Target, a histidine kinase (possibly a single domain of it): MLDREALVESYRGQLQVVLESKVEEFQMFGYDRVTDDDIWKFLKVKKWKKIDSDVRLYELVNDVLTVTANEYMTYLTVEAYQAPLWSFDEYENK

Starting design, a 66-residue minibinder: ITVESVRRLVGRVYDLMMAERPSGRETRAVDRVIARLYNRRMELFGIQVRREAARTGGTGARVLAQ

Here is the predicted structure of the unmutated complex.
Amino acid sequence: MLDREALVESYRGQLQVVLESKVEEFQMFGYDRVTDDDIWKFLKVKKWKKIDSDVRLYELVNDVLTVTANEYMTYLTVEAYQAPLWSFDEYENK
Amino acid sequence: ITVESVRRLVGRVYDLMMAERPSGRETRAVDRVIARLYNRRMELFGIQVRREAARTGGTGARVLAQ
């Protein structure tokens, strides 16, 4: 039985330097409150829900690299309206 | 961010990826991800340089309001 959480966390040390690179990217775009833990949580929720033991580090690095501020902001909007998630996707930015 | 720091980061990440012993086909994917990492970091470096230059220039422009 795959413990998806433990598998993902086993990569955290290897990915840390890439996460820190992403944090710097976010800071340059004005998101200086976003931390490596925030991005990590986002990845676990949005991109790594179905990860399994066949995953490769290069796939995970690519997932970190492709996170954009817009994608993260969309995630925050969804998280804020999670129950009921479907009713308020992006309306708060109006 | 410096060019040397970008090269160091890229090399470190590459070594970590190769430690998983990717297949020949997976190595093409590794190379693409490495190129993406390098390009993204160099882009950020360029933004950093331009922002530092704009901050210095912007400060100078603001000083003269006589």

The site was largely helical, with a hydrophobic patch formed by target V17, V18, L57, Y58, V61 and L65. Binder helix 1 met it with L9, V13 and M17, and helix 2 with A29, V30, V33 and L37. Binder E20, R21 and E26 engaged the target's loop residue R56, while binder R40 and R41 paired with target E25 and E24. Further along, binder L44 and I47 covered target M28.

All structures and binding effects described here came from computation rather than measurement. Each round was compared with the parent, the best design up to that point.

## Round 1: V13I

The helix 1 swap V13I left predicted binding unchanged. Isoleucine kept valine's packing against target V18 and V61 and also reached V17. The extra methyl group seemed to fit without adding value, and the parent kept V13.

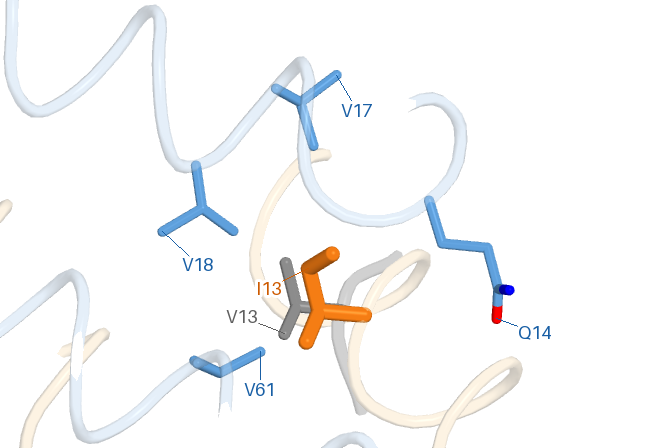
V13I beside target Q14, V17, V18 and V61, with the old side chain gray, the new one orange and target residues blue. In every panel, a dashed line is a polar contact in that particular model; some don't hold up in repeat predictions, and the text doesn't count them.

## Round 2: V30I

V30I, in helix 2, made no appreciable difference to predicted affinity. Both side chains rested on target Y58, and the larger one found no additional partner. Valine stayed.

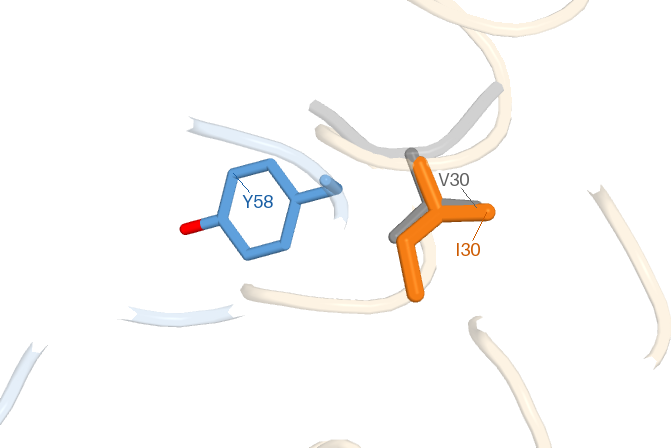
V30I next to target Y58.

## Round 3: M17L

With M17L, predicted binding was about the same. Methionine spanned target L57, Y58 and V61, whereas the shorter leucine missed V61. Binder E20 gained a salt bridge to target R56, which may have offset the loss. The swap was not kept.

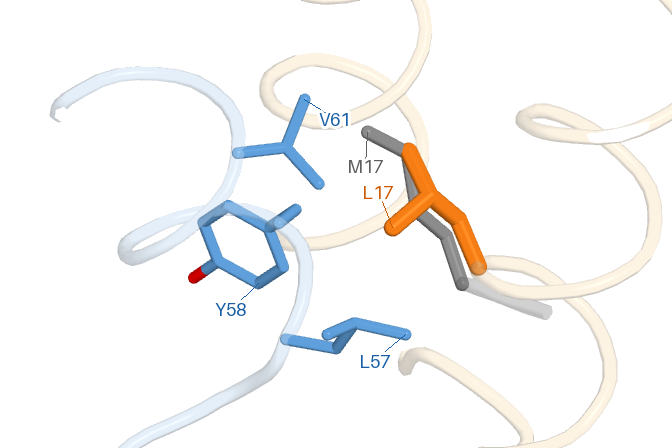
M17L among target L57, Y58 and V61.

## Round 4: R12V

R12V left predicted affinity level with the parent's. Arginine and valine each only grazed target V17 from helix 1, suggesting that the charge here contributed little. R12 remained.

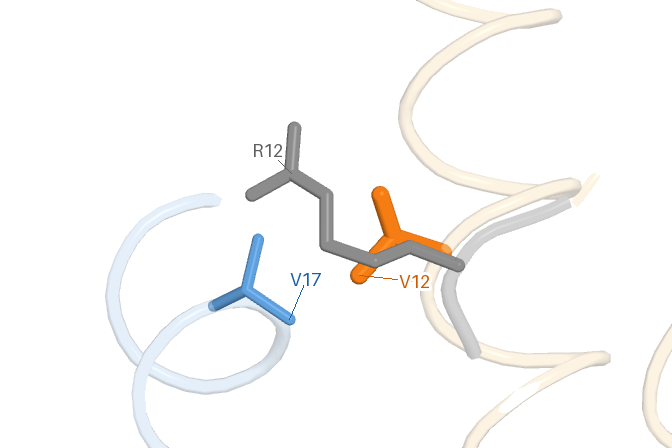
R12V near target V17.

## Round 5: R12Q

After R12Q, predicted binding was again unchanged. Neutral, polar glutamine made the same marginal contact with target V17 as arginine, and the starting design remained the parent.

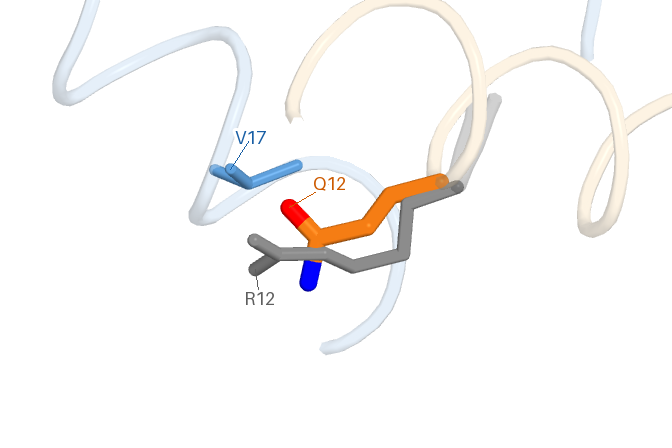
R12Q near target V17.

## Round 6: G58Q

G58Q improved predicted binding and was carried forward. Neither residue at this binder loop position made lasting contact with the target, so the contacts did not explain the gain. Replacing a flexible glycine may have steadied the loop.

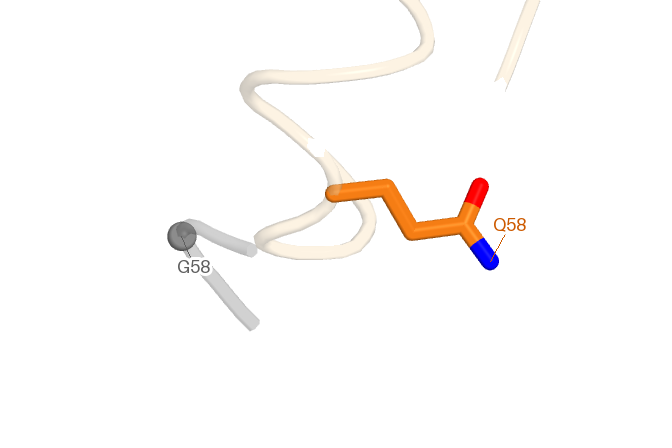
G58Q, with the old binder laid onto the new pose and no target residue close enough to draw.

## Round 7: M17I and E20Y

Together, M17I and E20Y reduced predicted binding. Isoleucine still touched target L57, Y58 and V61. At binder position 20, glutamate had hydrogen-bonded to target Y11 and the backbone of L57. Tyrosine exchanged those bonds for packing on target Y11 and Q14 and a hydrogen bond to Q14. Losing the carboxylate's bonds was a plausible cause, but the round did not separate the swaps. Both were dropped.

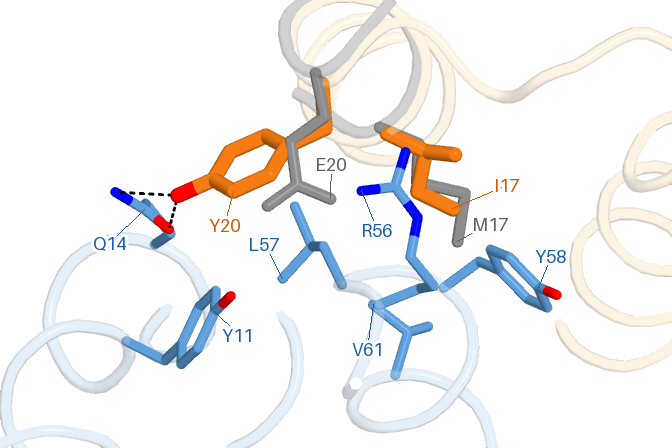
M17I and E20Y with target Y11, Q14, R56, L57, Y58 and V61.

## Round 8: L16M and I34A

With L16M and I34A, predicted affinity increased, and both entered the parent. Binder L16 had only brushed target Q14 and L57, whereas the longer, more flexible methionine settled against Q14. Position 34, in helix 2, had no persistent target partner before or after. The gain could have come from the new packing, from an effect of alanine within the binder, or from both.

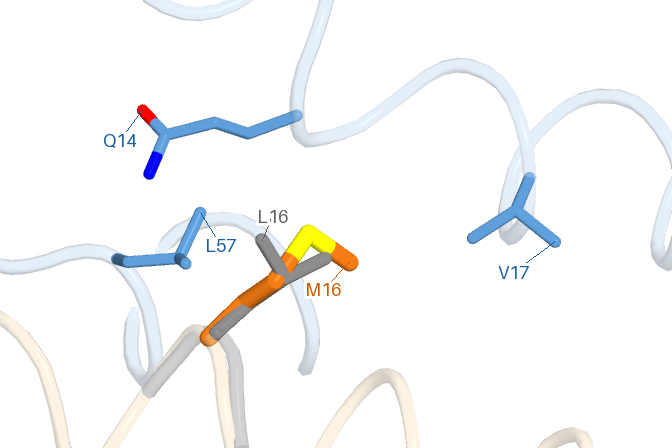
L16M beside target Q14, V17 and L57.

## Round 9: E26Q

E26Q had no clear effect on predicted binding. In helix 2, glutamine replaced the salt bridge to target R56 with a hydrogen bond and stayed against Y58. A neutral polar partner apparently served the arginine about as well as a charged one. The parent retained E26.

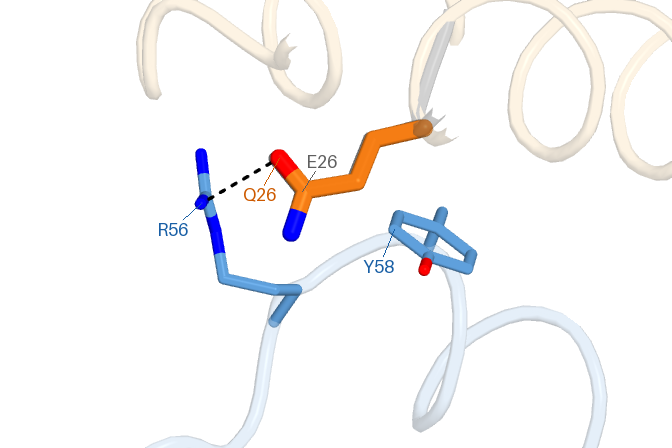
E26Q with target R56 and Y58.

## Round 10: R21E and V33I

Combining R21E with V33I decreased predicted affinity. The binder's loop residue R21 had made a backbone hydrogen bond to target R56, but glutamate hardly reached that residue despite its complementary charge. Isoleucine at 33 kept valine's contacts with target Y58, V61 and N62. A shifted loop or crowding at 33 could have been responsible, and neither swap was retained.

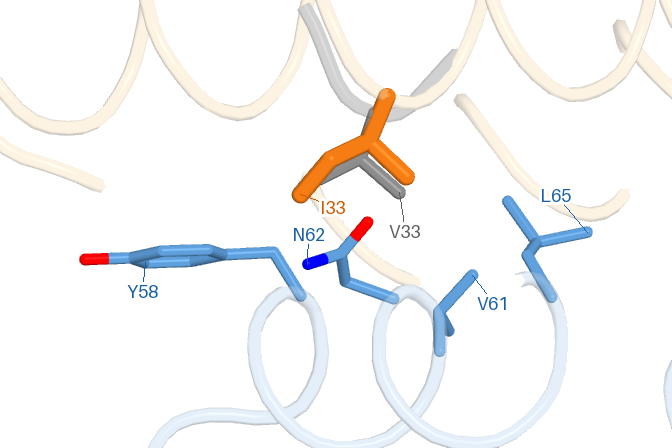
V33I among target Y58, V61, N62 and L65.

## Round 11: R62E

R62E increased predicted affinity and became part of the parent. This position in binder helix 3 had no stable target contact with either side chain. The charge reversal may have eased repulsion within the arginine-rich binder, though the interface itself offered no explanation.

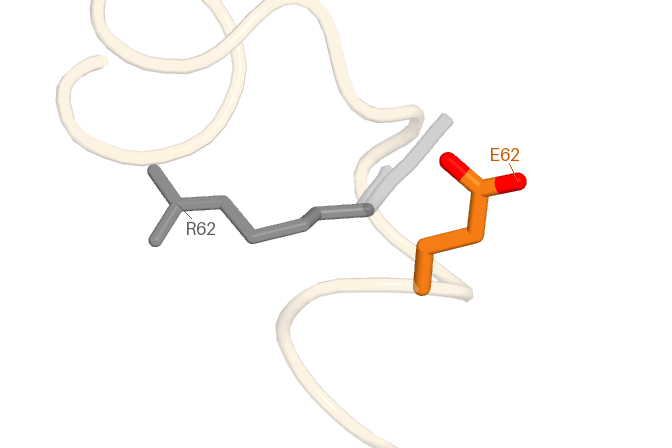
R62E, with the old binder overlaid on the new pose and no target residue near enough to show.

## Round 12: V30I

Repeated on the current parent, V30I left predicted binding unchanged. As in round 2, either branched side chain lay against target Y58, and valine was kept.

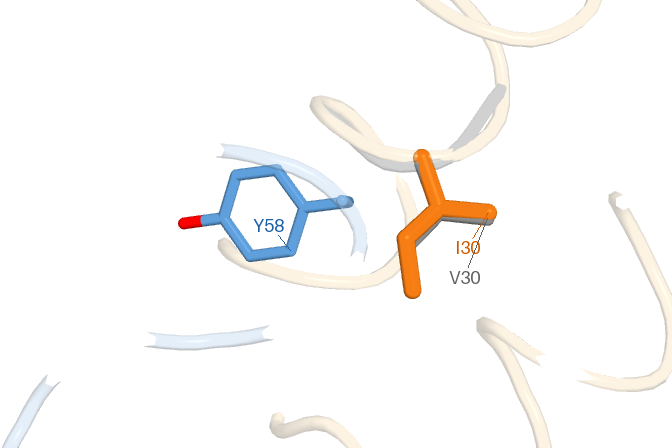
V30I against target Y58.

## Round 13: E26W and L44W

The helix 2 swaps E26W and L44W greatly reduced predicted binding. W26 kept contact with target Y58 but lost the salt bridge to R56. Binder L44 had covered target E25, M28 and F29, while W44 touched only E25. The backbone hydrogen bonds from binder E20 and R21 to target R56 also disappeared. The bulky rings may have disturbed the helix's seating, although neither swap was tested alone. The parent stood.

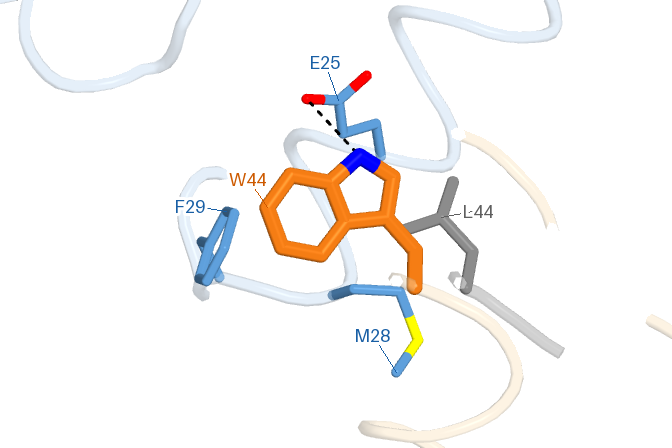
L44W with target E25, M28 and F29.

## Round 14: V6T and R12Q

With V6T and R12Q in helix 1, predicted affinity decreased. Position 6 made no sustained target contact, and Q12 now leaned on target V17. Elsewhere, binder I1 left target E24, and binder R41 lost its packing on target S21 and its bond to that residue's backbone. R12Q alone had been neutral on an earlier parent, so threonine, perhaps unsettling the binder's own packing, was the likelier cause. Neither was kept.

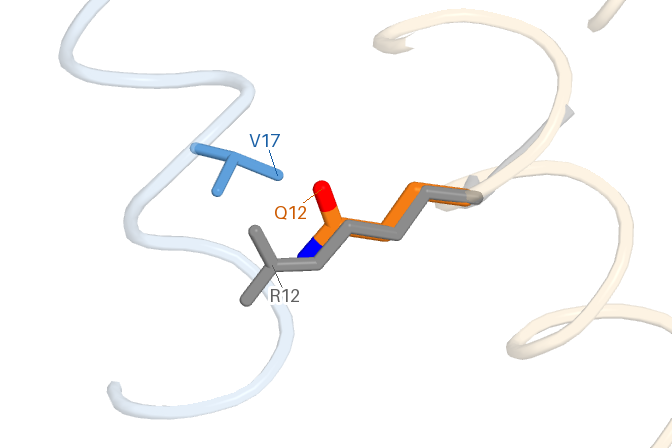
R12Q beside target V17.

## Round 15: M17L

M17L, tried on the current parent, reduced predicted binding. Leucine again failed to reach target V61. This time binder V13 also lost target V18, and binder E20 and R21 lost hydrogen bonds to target Y11 and R56, respectively. Given the neutral result in round 3, the cost of leucine seemed to depend on the rest of the binder. M17 stayed.

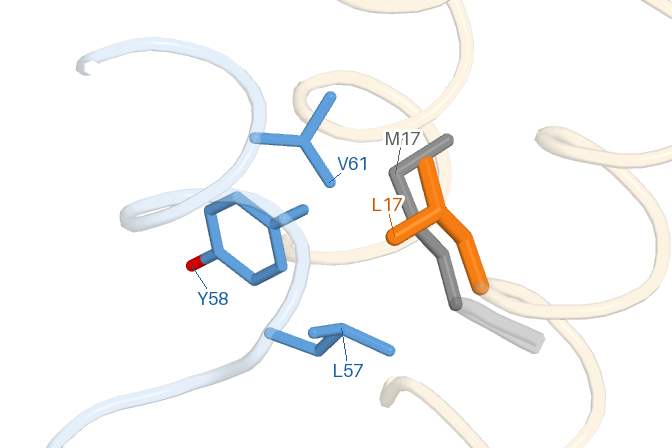
M17L with target L57, Y58 and V61.

## Round 16: M16S and R41Y

Pairing M16S with R41Y sharply decreased predicted affinity. The small serine only skimmed target Q14, where methionine had packed. Binder R41 had formed hydrogen bonds with target S21 and a salt bridge with E24. Tyrosine lost these, though it still lay on target S21 and bonded to the backbone of V17. An uncharged ring probably suited this acidic patch poorly, but either swap could have contributed, and both were discarded.

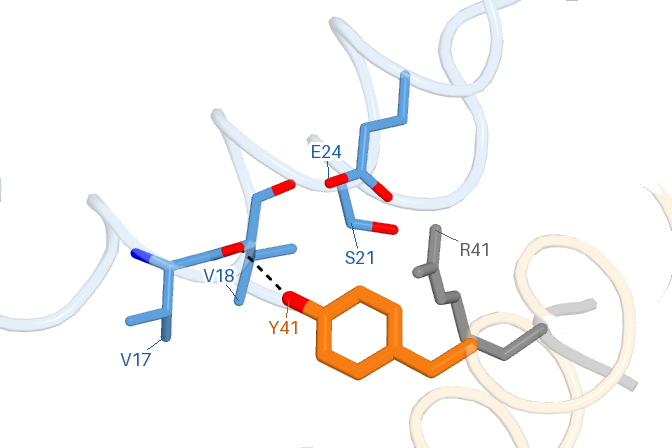
R41Y among target V17, V18, S21 and E24.

## Round 17: E26V

E26V reduced predicted binding and was not kept. Valine touched target R56 and Y58 but could not form the salt bridge, and binder E20 lost its hydrogen bond to target Y11. Alongside the tolerated glutamine, this suggested that position 26 needed a polar group able to bond to target R56.

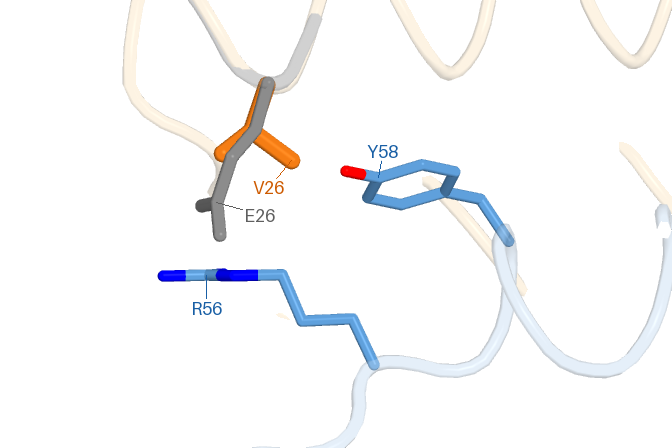
E26V beside target R56 and Y58.

## Round 18: V33L

V33L caused a large decrease in predicted affinity. Valine sat against target V61 and N62, whereas leucine contacted Y58 and N62 and left V61. Binder E20 and R21 also lost contacts with target R56. Leucine is longer and branches further from the backbone, so it may have fitted too poorly for helix 2 to sit closely. The parent kept V33.

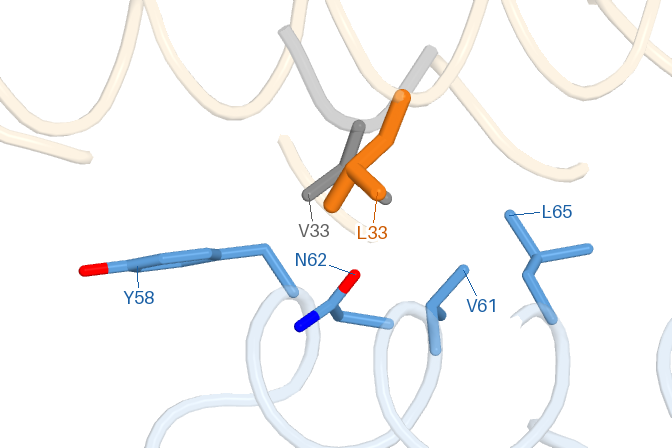
V33L with target Y58, V61, N62 and L65.

## Round 19: R12Y and R36P

After R12Y and R36P, predicted binding was greatly reduced. Y12 gained packing on target V17, but P36 lost arginine's hydrogen bond to target N62 and its contact with L65. Proline lacks the backbone NH that a helix relies on, so it may also have distorted helix 2. That made it the likelier cause, though it was not isolated. Neither swap was adopted.

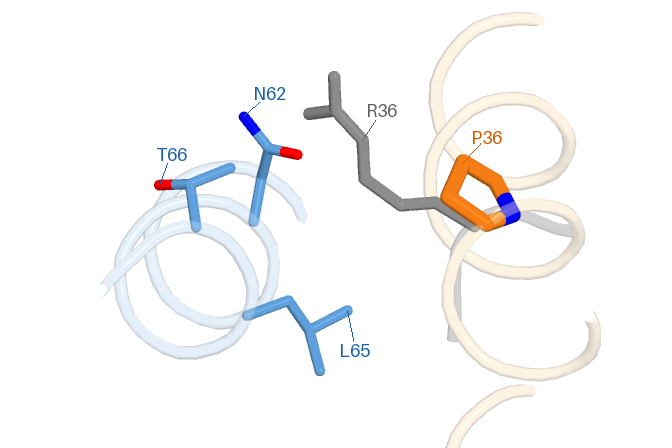
R36P near target N62, L65 and T66.

## The resulting design

The best design overall: ITVESVRRLVGRVYDMMMAERPSGRETRAVDRVAARLYNRRMELFGIQVRREAARTGQTGAEVLAQ

It carried L16M, I34A, G58Q and R62E. Its predicted binding was greatly improved over the start, and its interface was modelled with confidence. Of the changed residues, only M16 made steady contact with the target.

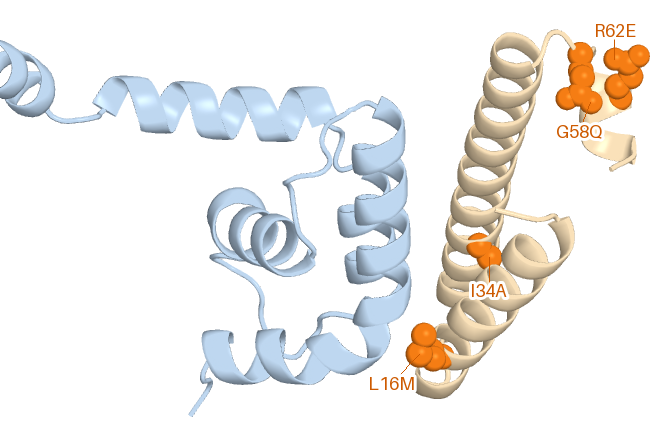
The final complex, with the target pale blue, the binder pale orange and side chains that differ from the start as orange spheres.

## What the target wanted from a binder

The predictions favored closely fitted hydrophobic side chains over target L57, Y58 and V61, especially a small valine at binder position 33 and a long, flexible methionine at 17. Binder positions 13 and 30 accepted valine or isoleucine. Methionine at 16, against target Q14, was favored in combination with alanine at 34.

Around that center, they favored polar partners. Binder position 26 took glutamate or glutamine for target R56. The best design also kept binder E20 for target Y11 and the L57 backbone, R21 for target R56, R36 for target N62, and R41 for target S21 and E24, with the hydrophobic L44 over target M28 and F29. Support for those choices came only from paired swaps. Away from the interface, glutamine at binder position 58 and glutamate at 62 were preferred.

The predictions argued against leucine at 33, valine at 26 and, on the final parent, leucine at 17. With less certainty about the individual swaps, they also disfavored aromatic rings at binder positions 20, 26, 41 and 44, and proline within helix 2.